# Shaping a minibinder for a Vibrio cytoplasmic protein

Target, a Vibrio cytoplasmic protein or one domain of it: MSLQNIKAHLEASDHNWTIGEIEGGLTITNGDGIPAHLVLTENQMIIETILFKESEIKDVAQFDDLMMQAQKGLPLTSVGKSEIDGTKYYVAFGALSSSSILDNVELELVMLFQNVTEILHSSSDFLRETK

Starting binder, 94 residues: MSFSDLSDEEREEFVREIFEADSIGEFSESALEIIEEMTEEEFEEFEDAVDELMEEYGEDDEEVEKRGKYARIYVLLYLLSYKLPPKYIAQRLQ

Folding the sequences together gives this model.
């Protein structure tokens, strides 16, 4: 399986997605403009949307506990934190085998986009106050 | 062109476009280009501009408050995707 084969399959689908080859993988954007990054390694494919910095959340301990419990209700999607250059970010992601059939990659993206929308809506009351 | 380079009128037009949108997909190409160049300081200035716009529409209105939060979230979603391309996932996976 290659990024080019994945891109071609997704472009041939009847979803209204825009797909770009961006440094290190693919970026897929749905009709609402929600982005997802796809990275392929030897054994694993990660499909991930970066949500926001940890600092956007009022009470990190409360939100982390909530998300740990709630993520089992998100089909084919997990929630986690990633540290990049000393900054922590919340992410929504799916992890697939690198040998997954292409229809499963497509389904993962469909569910991820729906779950990201749900996460953003339910997270709004937990965001830090401006100023 | 960056958020800091906008005139007062251009800034207000940009902030209204973001505030009134129902999704990132409604953002114009020029709006996306502004978001792509935002620094942390410019994002804070954008947040201040959103707060000012919310006061204009009515601070105690639940719909106005909701739109202000979504304006921030949508800009962050696009900005972070742009600034943190897929290679950062690959680096963490080694």
């Amino acid at each position: 399986m290659s990024l080019q084969n994945i891109k071609a399959h997704l472009e041939a689908s009847d979803h209204n997605w825009t797909i770009g080859e961006i440094e290190g993988g693919l970026t897929i954007t749905n009709g609402d403009g929600i982005p997802a990054h796809l990275v392929l390694t030897e054994n694993q494919m990660i499909i991930e949307t970066i949500l926001f910095k940890e600092s956007e959340i009022k009470d990190v301990a409360q939100f982390d506990d909530l998300m740990m419990q709630a993520q089992k209700g998100l089909p084919l999607t997990s929630v986690g934190k990633s540290e990049i250059d000393g900054t922590k970010y919340y992410v929504a992601f799916g992890a697939l085998s690198s040998s997954s059939i292409l229809d499963n990659v497509e389904l993962e993206l469909v569910m991820l986009f729906q779950n990201v929308t749900e996460i953003l809506h339910s997270s709004s009351d937990f965001l830090r106050e401006t100023k | 062109m960056s958020f800091s380079d906008l005139s007062d009128e251009e800034r207000e037009e940009f902030v209204r476009e973001i505030f009134e949108a129902d999704s990132i997909g409604e953002f114009s190409e020029s709006a996306l280009e502004i978001i792509e160049e935002m620094t942390e300081e410019e994002f804070e200035e954008f947040e201040d501009a959103v707060d000012e716009l919310m006061e204009e529409y009515g601070e105690d209105d639940e719909e106005v408050e909701k739109r202000g939060k979504y304006a921030r979230i949508y800009v962050l979603l696009y900005l972070l995707s742009y600034k943190l391309p897929p290679k950062y996932i690959a680096q963490r996976l080694q």

The site spanned target strands carrying H37, V39, I46, I50 and F52, a helix carrying L120, H121 and S124, and nearby loops. The binder laid its fourth helix across this surface, with further contacts from its third helix and a loop. All structures and outcomes here came from computer predictions of the interface, not from measurements. Each variant was compared with the template, the best design up to that point, beginning with the starting binder. Changes always refer to binder residues.

## The fourth helix and its flanking contacts

The first variant made the change I89→Q near the end of the fourth helix, where isoleucine had packed against target H37, V39, I46 and E48. Computed binding went down sharply, and the template was kept. No reliable bound arrangement emerged, so new contacts could not be read. A polar amide was probably a poor substitute on this largely nonpolar patch.

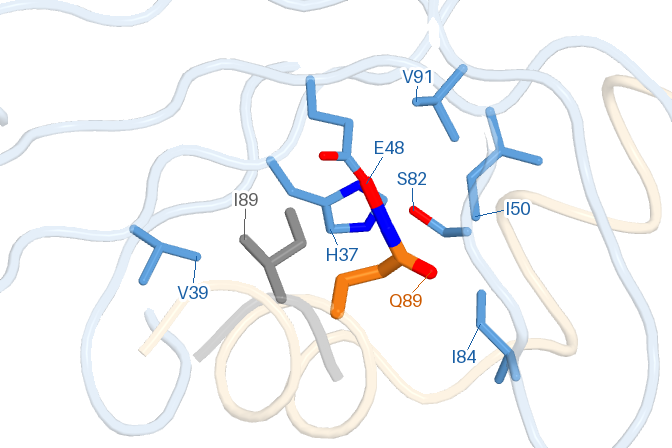
I89→Q near target H37, V39 and E48, with the old side chain gray, the new one orange and target residues blue. Dashes in these pictures mark polar contacts in a single prediction; only those that persist from model to model count as bonds in the text.

Next came I24→Y, L80→M and L93→A. Loop residue I24 had made a backbone hydrogen bond with target D32 and touched G33. L80 had rested on target I50, F52 and Y89, and L93 on target T41 and I46. The predicted effect was strongly negative. The binder shifted: Y24 met target I34, the loop's hydrogen bonds to D32 disappeared, and A93 made only glancing contact. M80 kept leucine's partners, so the loop or helix end may have mattered more, though the changes were not separated.

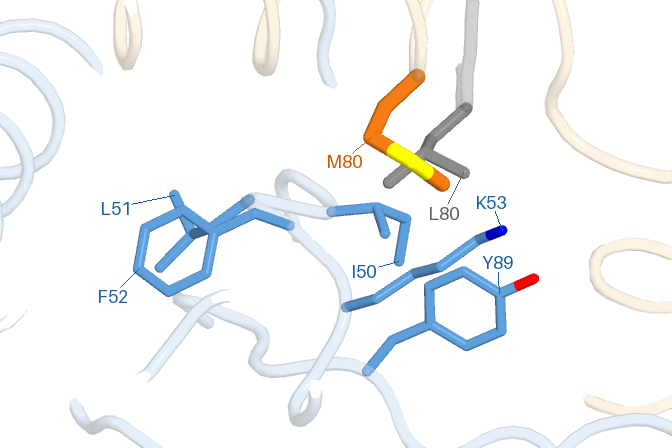
L80→M beside target I50, F52 and Y89.

Another variant combined S23→A, E47→D and K69→E. S23 had touched target D32, while E47 had formed a salt bridge with target R128, near E56 and T130. K69 had hydrogen-bonded to the backbone of target S124 and paired with D125. The combination was predicted to be very harmful, and the binder's placement became uncertain. Putting a negative charge beside D125 and shortening the partner of R128 were both plausible causes.

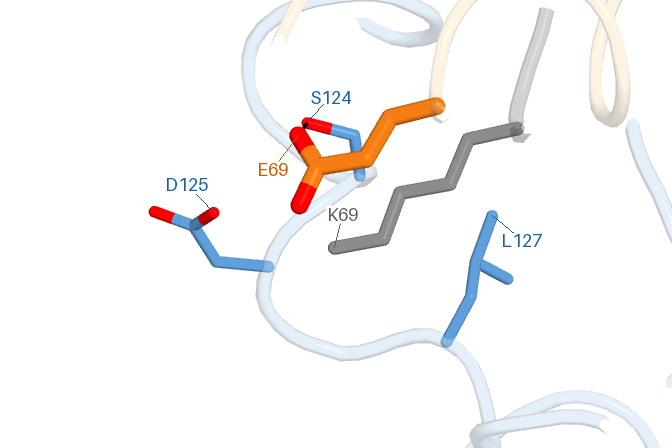
K69→E beside target S124, D125 and L127.

E65→R, L80→D and P86→E followed, all in the fourth helix. E65 had no consistent partner, L80 lay on target I50, F52 and Y89, and P86 on target I22, G25 and H37. Computed binding fell steeply. In a shifted complex, R65 remained unengaged, D80 kept only target Y89, E86 just grazed I22, and backbone hydrogen bonds to target H37 were lost. Carboxylates are costly to remove from water, which likely made them unsuitable for these packing positions.

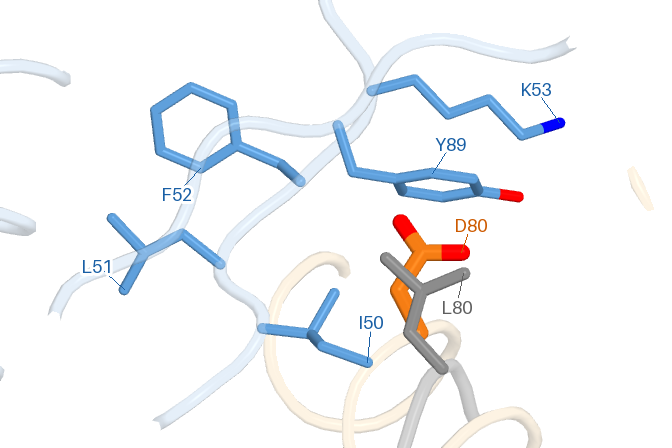
L80→D beside target I50, F52 and Y89.

## Across the target's helix and strands

Y70→M replaced a tyrosine that had leaned on target H121. Computed binding went up, and this variant became the template. M70 reached target L120 as well as H121, and binder K66, R72 and I73 gained contacts around target S124 and L127, although K69 lost its hydrogen bond and salt bridge. Flexible methionine apparently fitted this helix face better than a rigid ring.

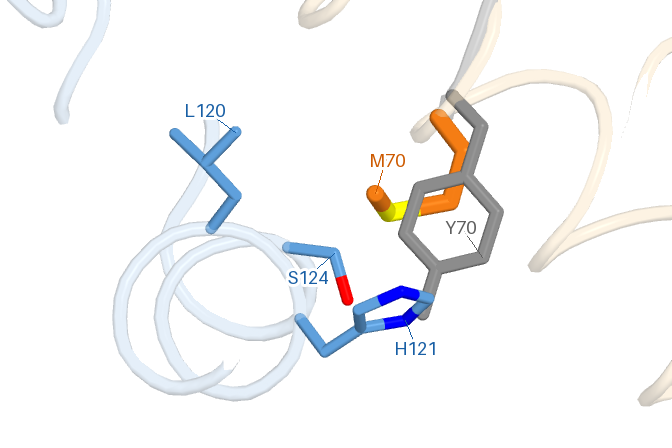
Y70→M beside target L120, H121 and S124.

The next variant carried M70→L, A90→S and L93→I. M70 had contacted target L120 and H121, A90 had brushed V39, and L93 had touched T41 and I46. Together they were predicted to be very harmful, so the template stayed. L70 no longer reached target L120, S90 packed on V39, and I93 traded T41 for V39. Binder E40 also lost its salt bridge to target K53. Poorer coverage of L120 may have contributed, but no change was isolated.

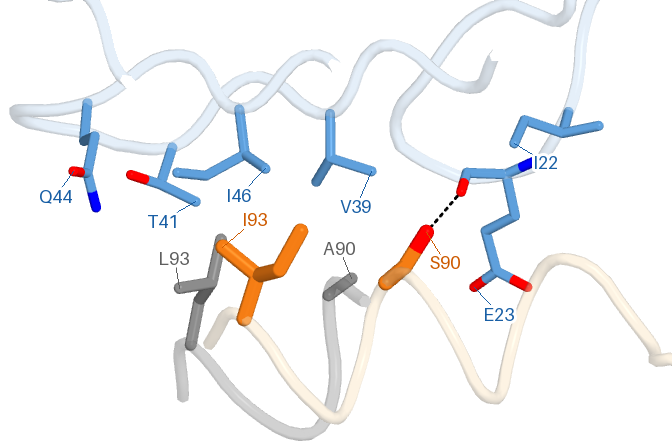
L93→I and A90→S near target V39, T41 and I46.

D51→E, L84→V and R92→K each kept the residue's chemical class. D51 had hydrogen-bonded to target T130 and touched K131. L84 had packed on target I50, I84 and Y89, with a backbone hydrogen bond to H37, and R92 had bonded to target E48 and S82. The predicted effect was large and negative. E51 kept its hydrogen bond, but V84 retained only target I50, and K92 merely skimmed E83. The shorter valine may have left a hydrophobic patch underfilled.

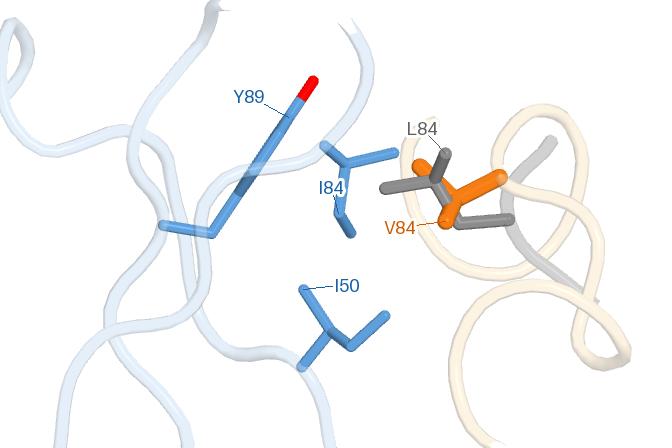
L84→V beside target I50, I84 and Y89.

I73→L, L77→V and Y88→I reshaped the fourth helix's nonpolar face. I73 had touched target L120, S124 and L127; L77 had touched target I34, P35, L51 and L120; and Y88 had touched target I84. The set was predicted to be helpful and was carried into the template. L73 added target F52, V77 gave up I34, and I88 spread across target H37, I50, S82 and I84. Binder Y74 and P85 also gained packing, while backbone hydrogen bonds to target H37 were lost. A closer nonpolar fit was the likely benefit, with credit belonging to the group.

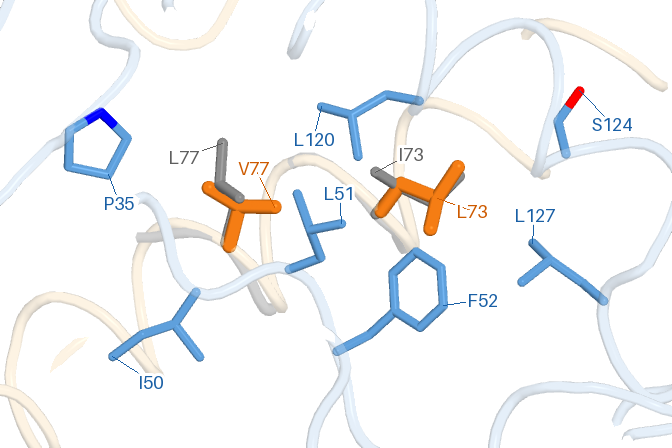
L77→V and I73→L among target P35, L51, F52, L120 and L127.

## The polar rim

K69→R changed a lysine that by then rested on target S124 and L127. Computed binding held level, and lysine was retained. Arginine added a hydrogen bond to the S124 backbone and a salt bridge to target D125, while binder K66 lost its bond to target H121. These may have offset each other, and exposed polar bonds often gain little over bonds to water.

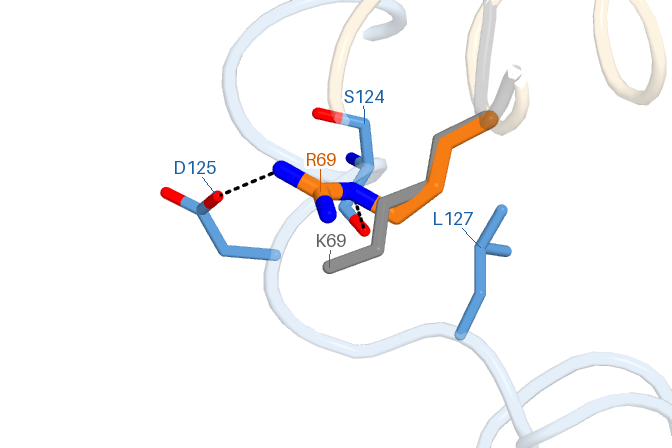
K69→R beside target S124, D125 and L127.

In the third helix, F43→D replaced a ring that had only grazed target E56 and R128. It was predicted to be harmless but was not adopted. D43 sat near the like charge of E56, probably with enough water around it to soften the repulsion.

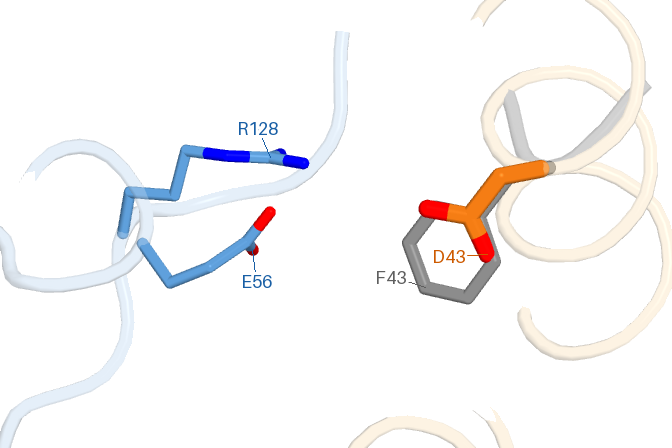
F43→D near target E56 and R128.

## The end of the fourth helix and the site's edges

R92→P removed an arginine that had packed on target V39 and I46 and formed a salt bridge with E48. Computed binding went down, leaving the template in place. P92 had no lasting target contact, and neighboring contacts rearranged, with binder P85 leaving target H37 and I50. Proline lacks the backbone hydrogen a helix uses for bonding, so it may have distorted this last turn as well as giving up packing.

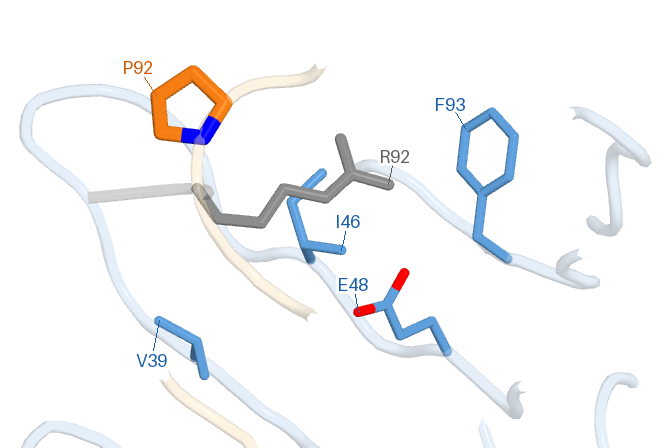
R92→P near target V39, I46 and E48.

R92→V replaced the same arginine, with its contacts to target V39, I46 and E48. The predicted effect was neutral, and the template stood. Valine touched only V39, and binder I88 lost target S82. The salt bridge thus appeared dispensable, suggesting that proline's cost lay elsewhere.

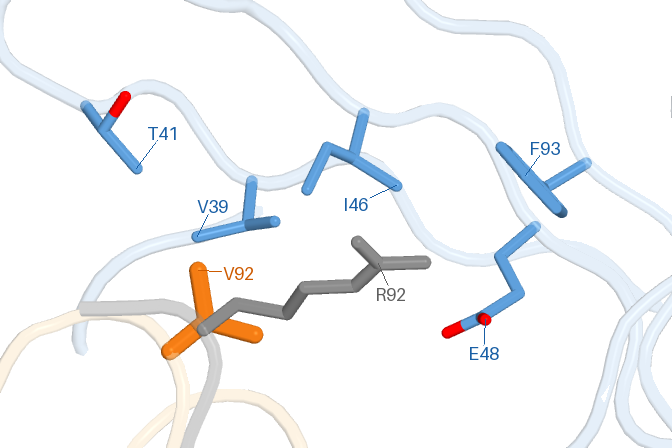
R92→V near target V39, I46 and E48.

D51→E, K66→R and R92→I were then combined. D51 had hydrogen-bonded to target T130, K66 had packed against and bonded to target H121 and S124, and R92 had met V39, I46 and E48. Computed binding stayed about the same, and none was kept. E51 preserved its bond, R66 hardly reached H121, and I92 covered V39 and I46. Since D51→E was tolerated here, suspicion for the earlier loss leaned toward L84→V or R92→K, although the template had since changed.

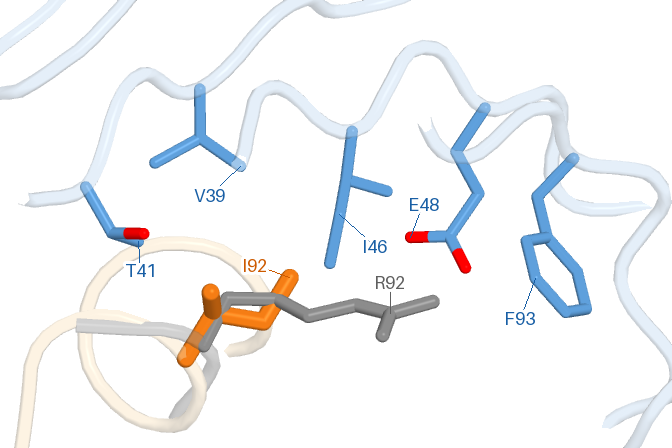
R92→I near target V39, I46 and E48.

F43→H revisited the ring lying loosely by target E56 and R128. The predicted effect was negligible, so phenylalanine remained. Histidine found no regular partner, consistent with a position on the fringe of the interface.

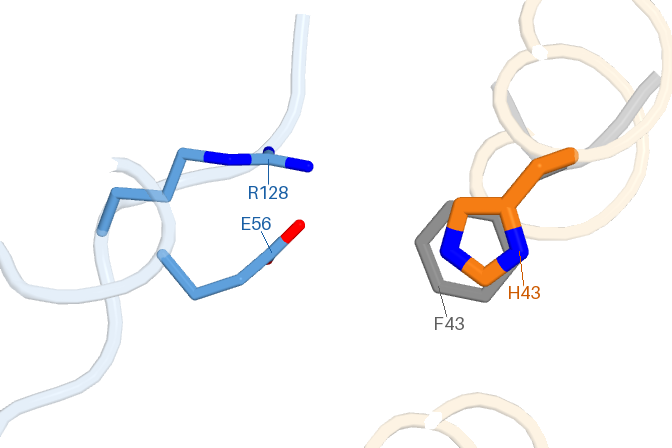
F43→H near target E56 and R128.

R92→Y put an aromatic ring where arginine had contacted target V39, I46 and E48. It was predicted to be harmless, without displacing the template. Tyrosine packed on the same residues and hydrogen-bonded to E48, apparently an even exchange.

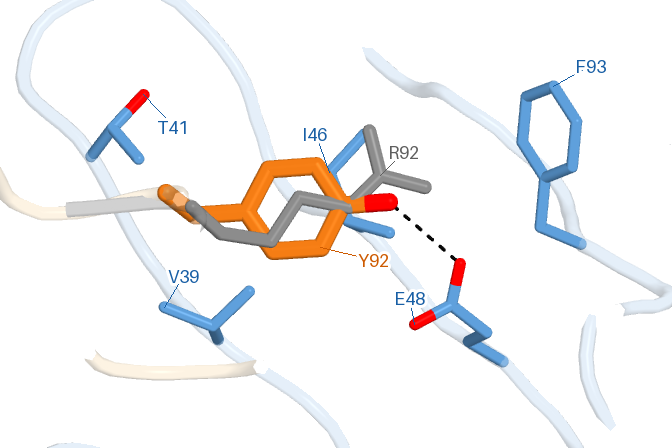
R92→Y near target V39, I46 and E48.

M70→Y, I88→R and I89→A came next. M70 had lain on target L120 and H121, I88 on target H37, I50, S82 and I84, and I89 on target I22, G24, H37 and V39. Computed binding dropped a long way. Y70 touched target H121 and S124 but missed L120, R88 made no stable contact, and A89 kept only V39. Lost nonpolar packing in both regions was the likely cause, though each change's share was unknown.

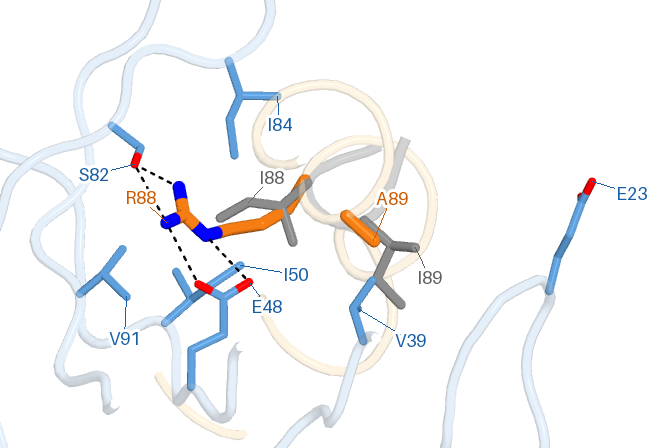
I88→R and I89→A near target V39, I50, S82 and I84.

## Around target F52, E56 and H121

L76→V shortened a side chain that had rested against target E56. Computed binding was essentially unchanged, and leucine stayed. Valine touched target F52 instead, seemingly swapping one modest contact for another.

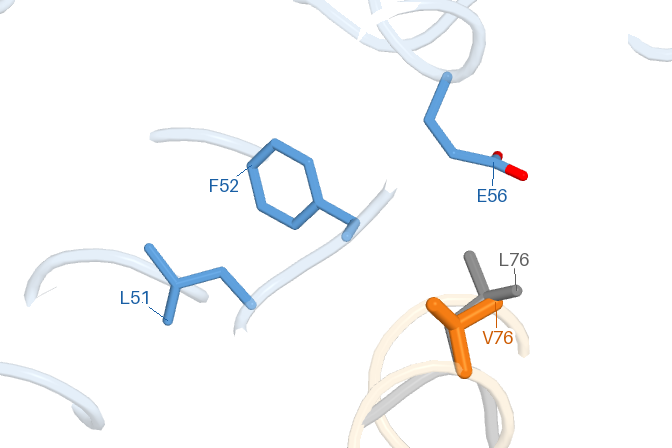
L76→V near target L51, F52 and E56.

L76→R, V77→I and R92→Y were tried together. L76 had touched target E56, V77 target P35, L51 and L120, and R92 target V39, I46 and E48. The predicted effect was neutral, and the template was retained. R76 touched F52 and formed a salt bridge with E56, but also approached positively charged target K53, which may have canceled the gain. I77 added target T49, and Y92 again hydrogen-bonded to E48.

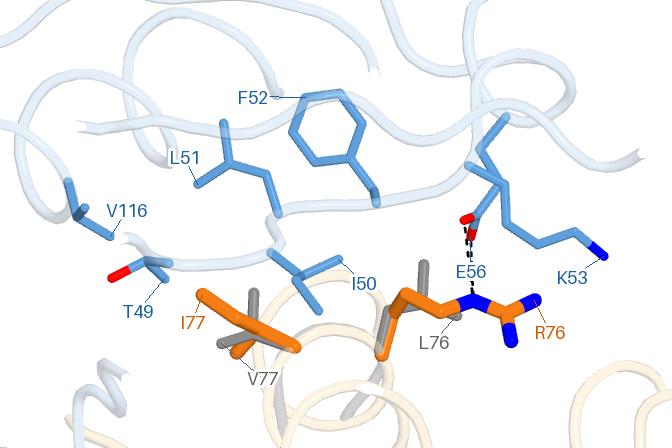
V77→I and L76→R near target T49, L51, F52, K53 and E56.

K66→T shortened the lysine that had packed against and hydrogen-bonded to target H121 and S124. It was predicted to be harmless and was not carried forward. Threonine made no persistent contact, and binder L84 and P85 each lost some packing. The contacts did not explain this tolerance, though lysine's bonds may simply have been worth little.

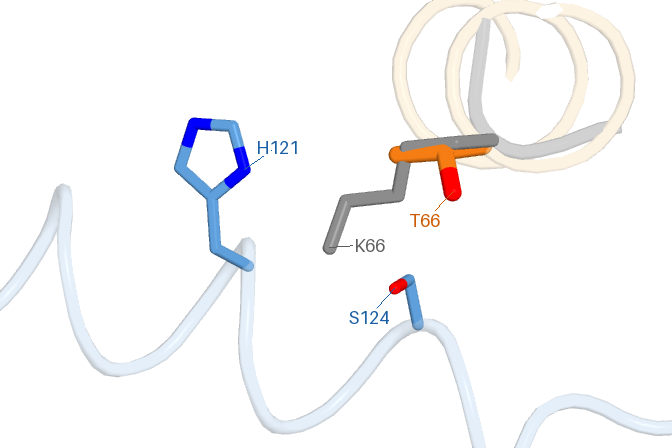
K66→T near target H121 and S124.

## What the target wants from a binder

The best design carried Y70→M, I73→L, L77→V and Y88→I, and its computed binding was far above that of the starting binder, with a confidently predicted interface.

Final binder: MSFSDLSDEEREEFVREIFEADSIGEFSESALEIIEEMTEEEFEEFEDAVDELMEEYGEDDEEVEKRGKMARLYVLVYLLSYKLPPKIIAQRLQ

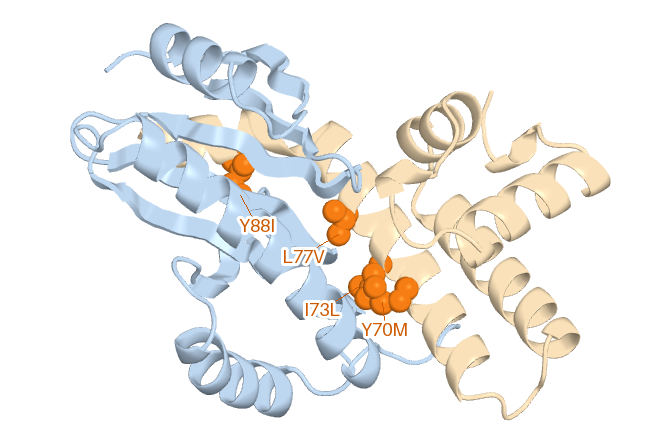
The final complex, with the target pale blue, the binder pale orange and side chains that differ from the start shown as orange spheres.

The predictions favored a continuous nonpolar face along the binder's fourth helix. Near target L120, H121 and F52, they favored methionine at binder position 70 and aliphatic residues at 73 and 77. Over the target's strands, the preferred set was binder L80 and L84 around target I50 and Y89, I88 between target H37 and I84, and I89 against target H37 and V39. Only positions 70 and 89 among these were tested alone, so the other preferences were less certain.

Binder positions 43, 66, 69, 76 and 92 accepted substitutions, and added salt bridges at 69 and 76 brought no net predicted gain. The predictions argued against glutamine at 89 and proline at 92. On evidence from combined changes, they also disfavored charges at 80, 86 or 88, smaller side chains at 84 or 89, a negative charge at 69, and disturbing the binder loop beside target D32.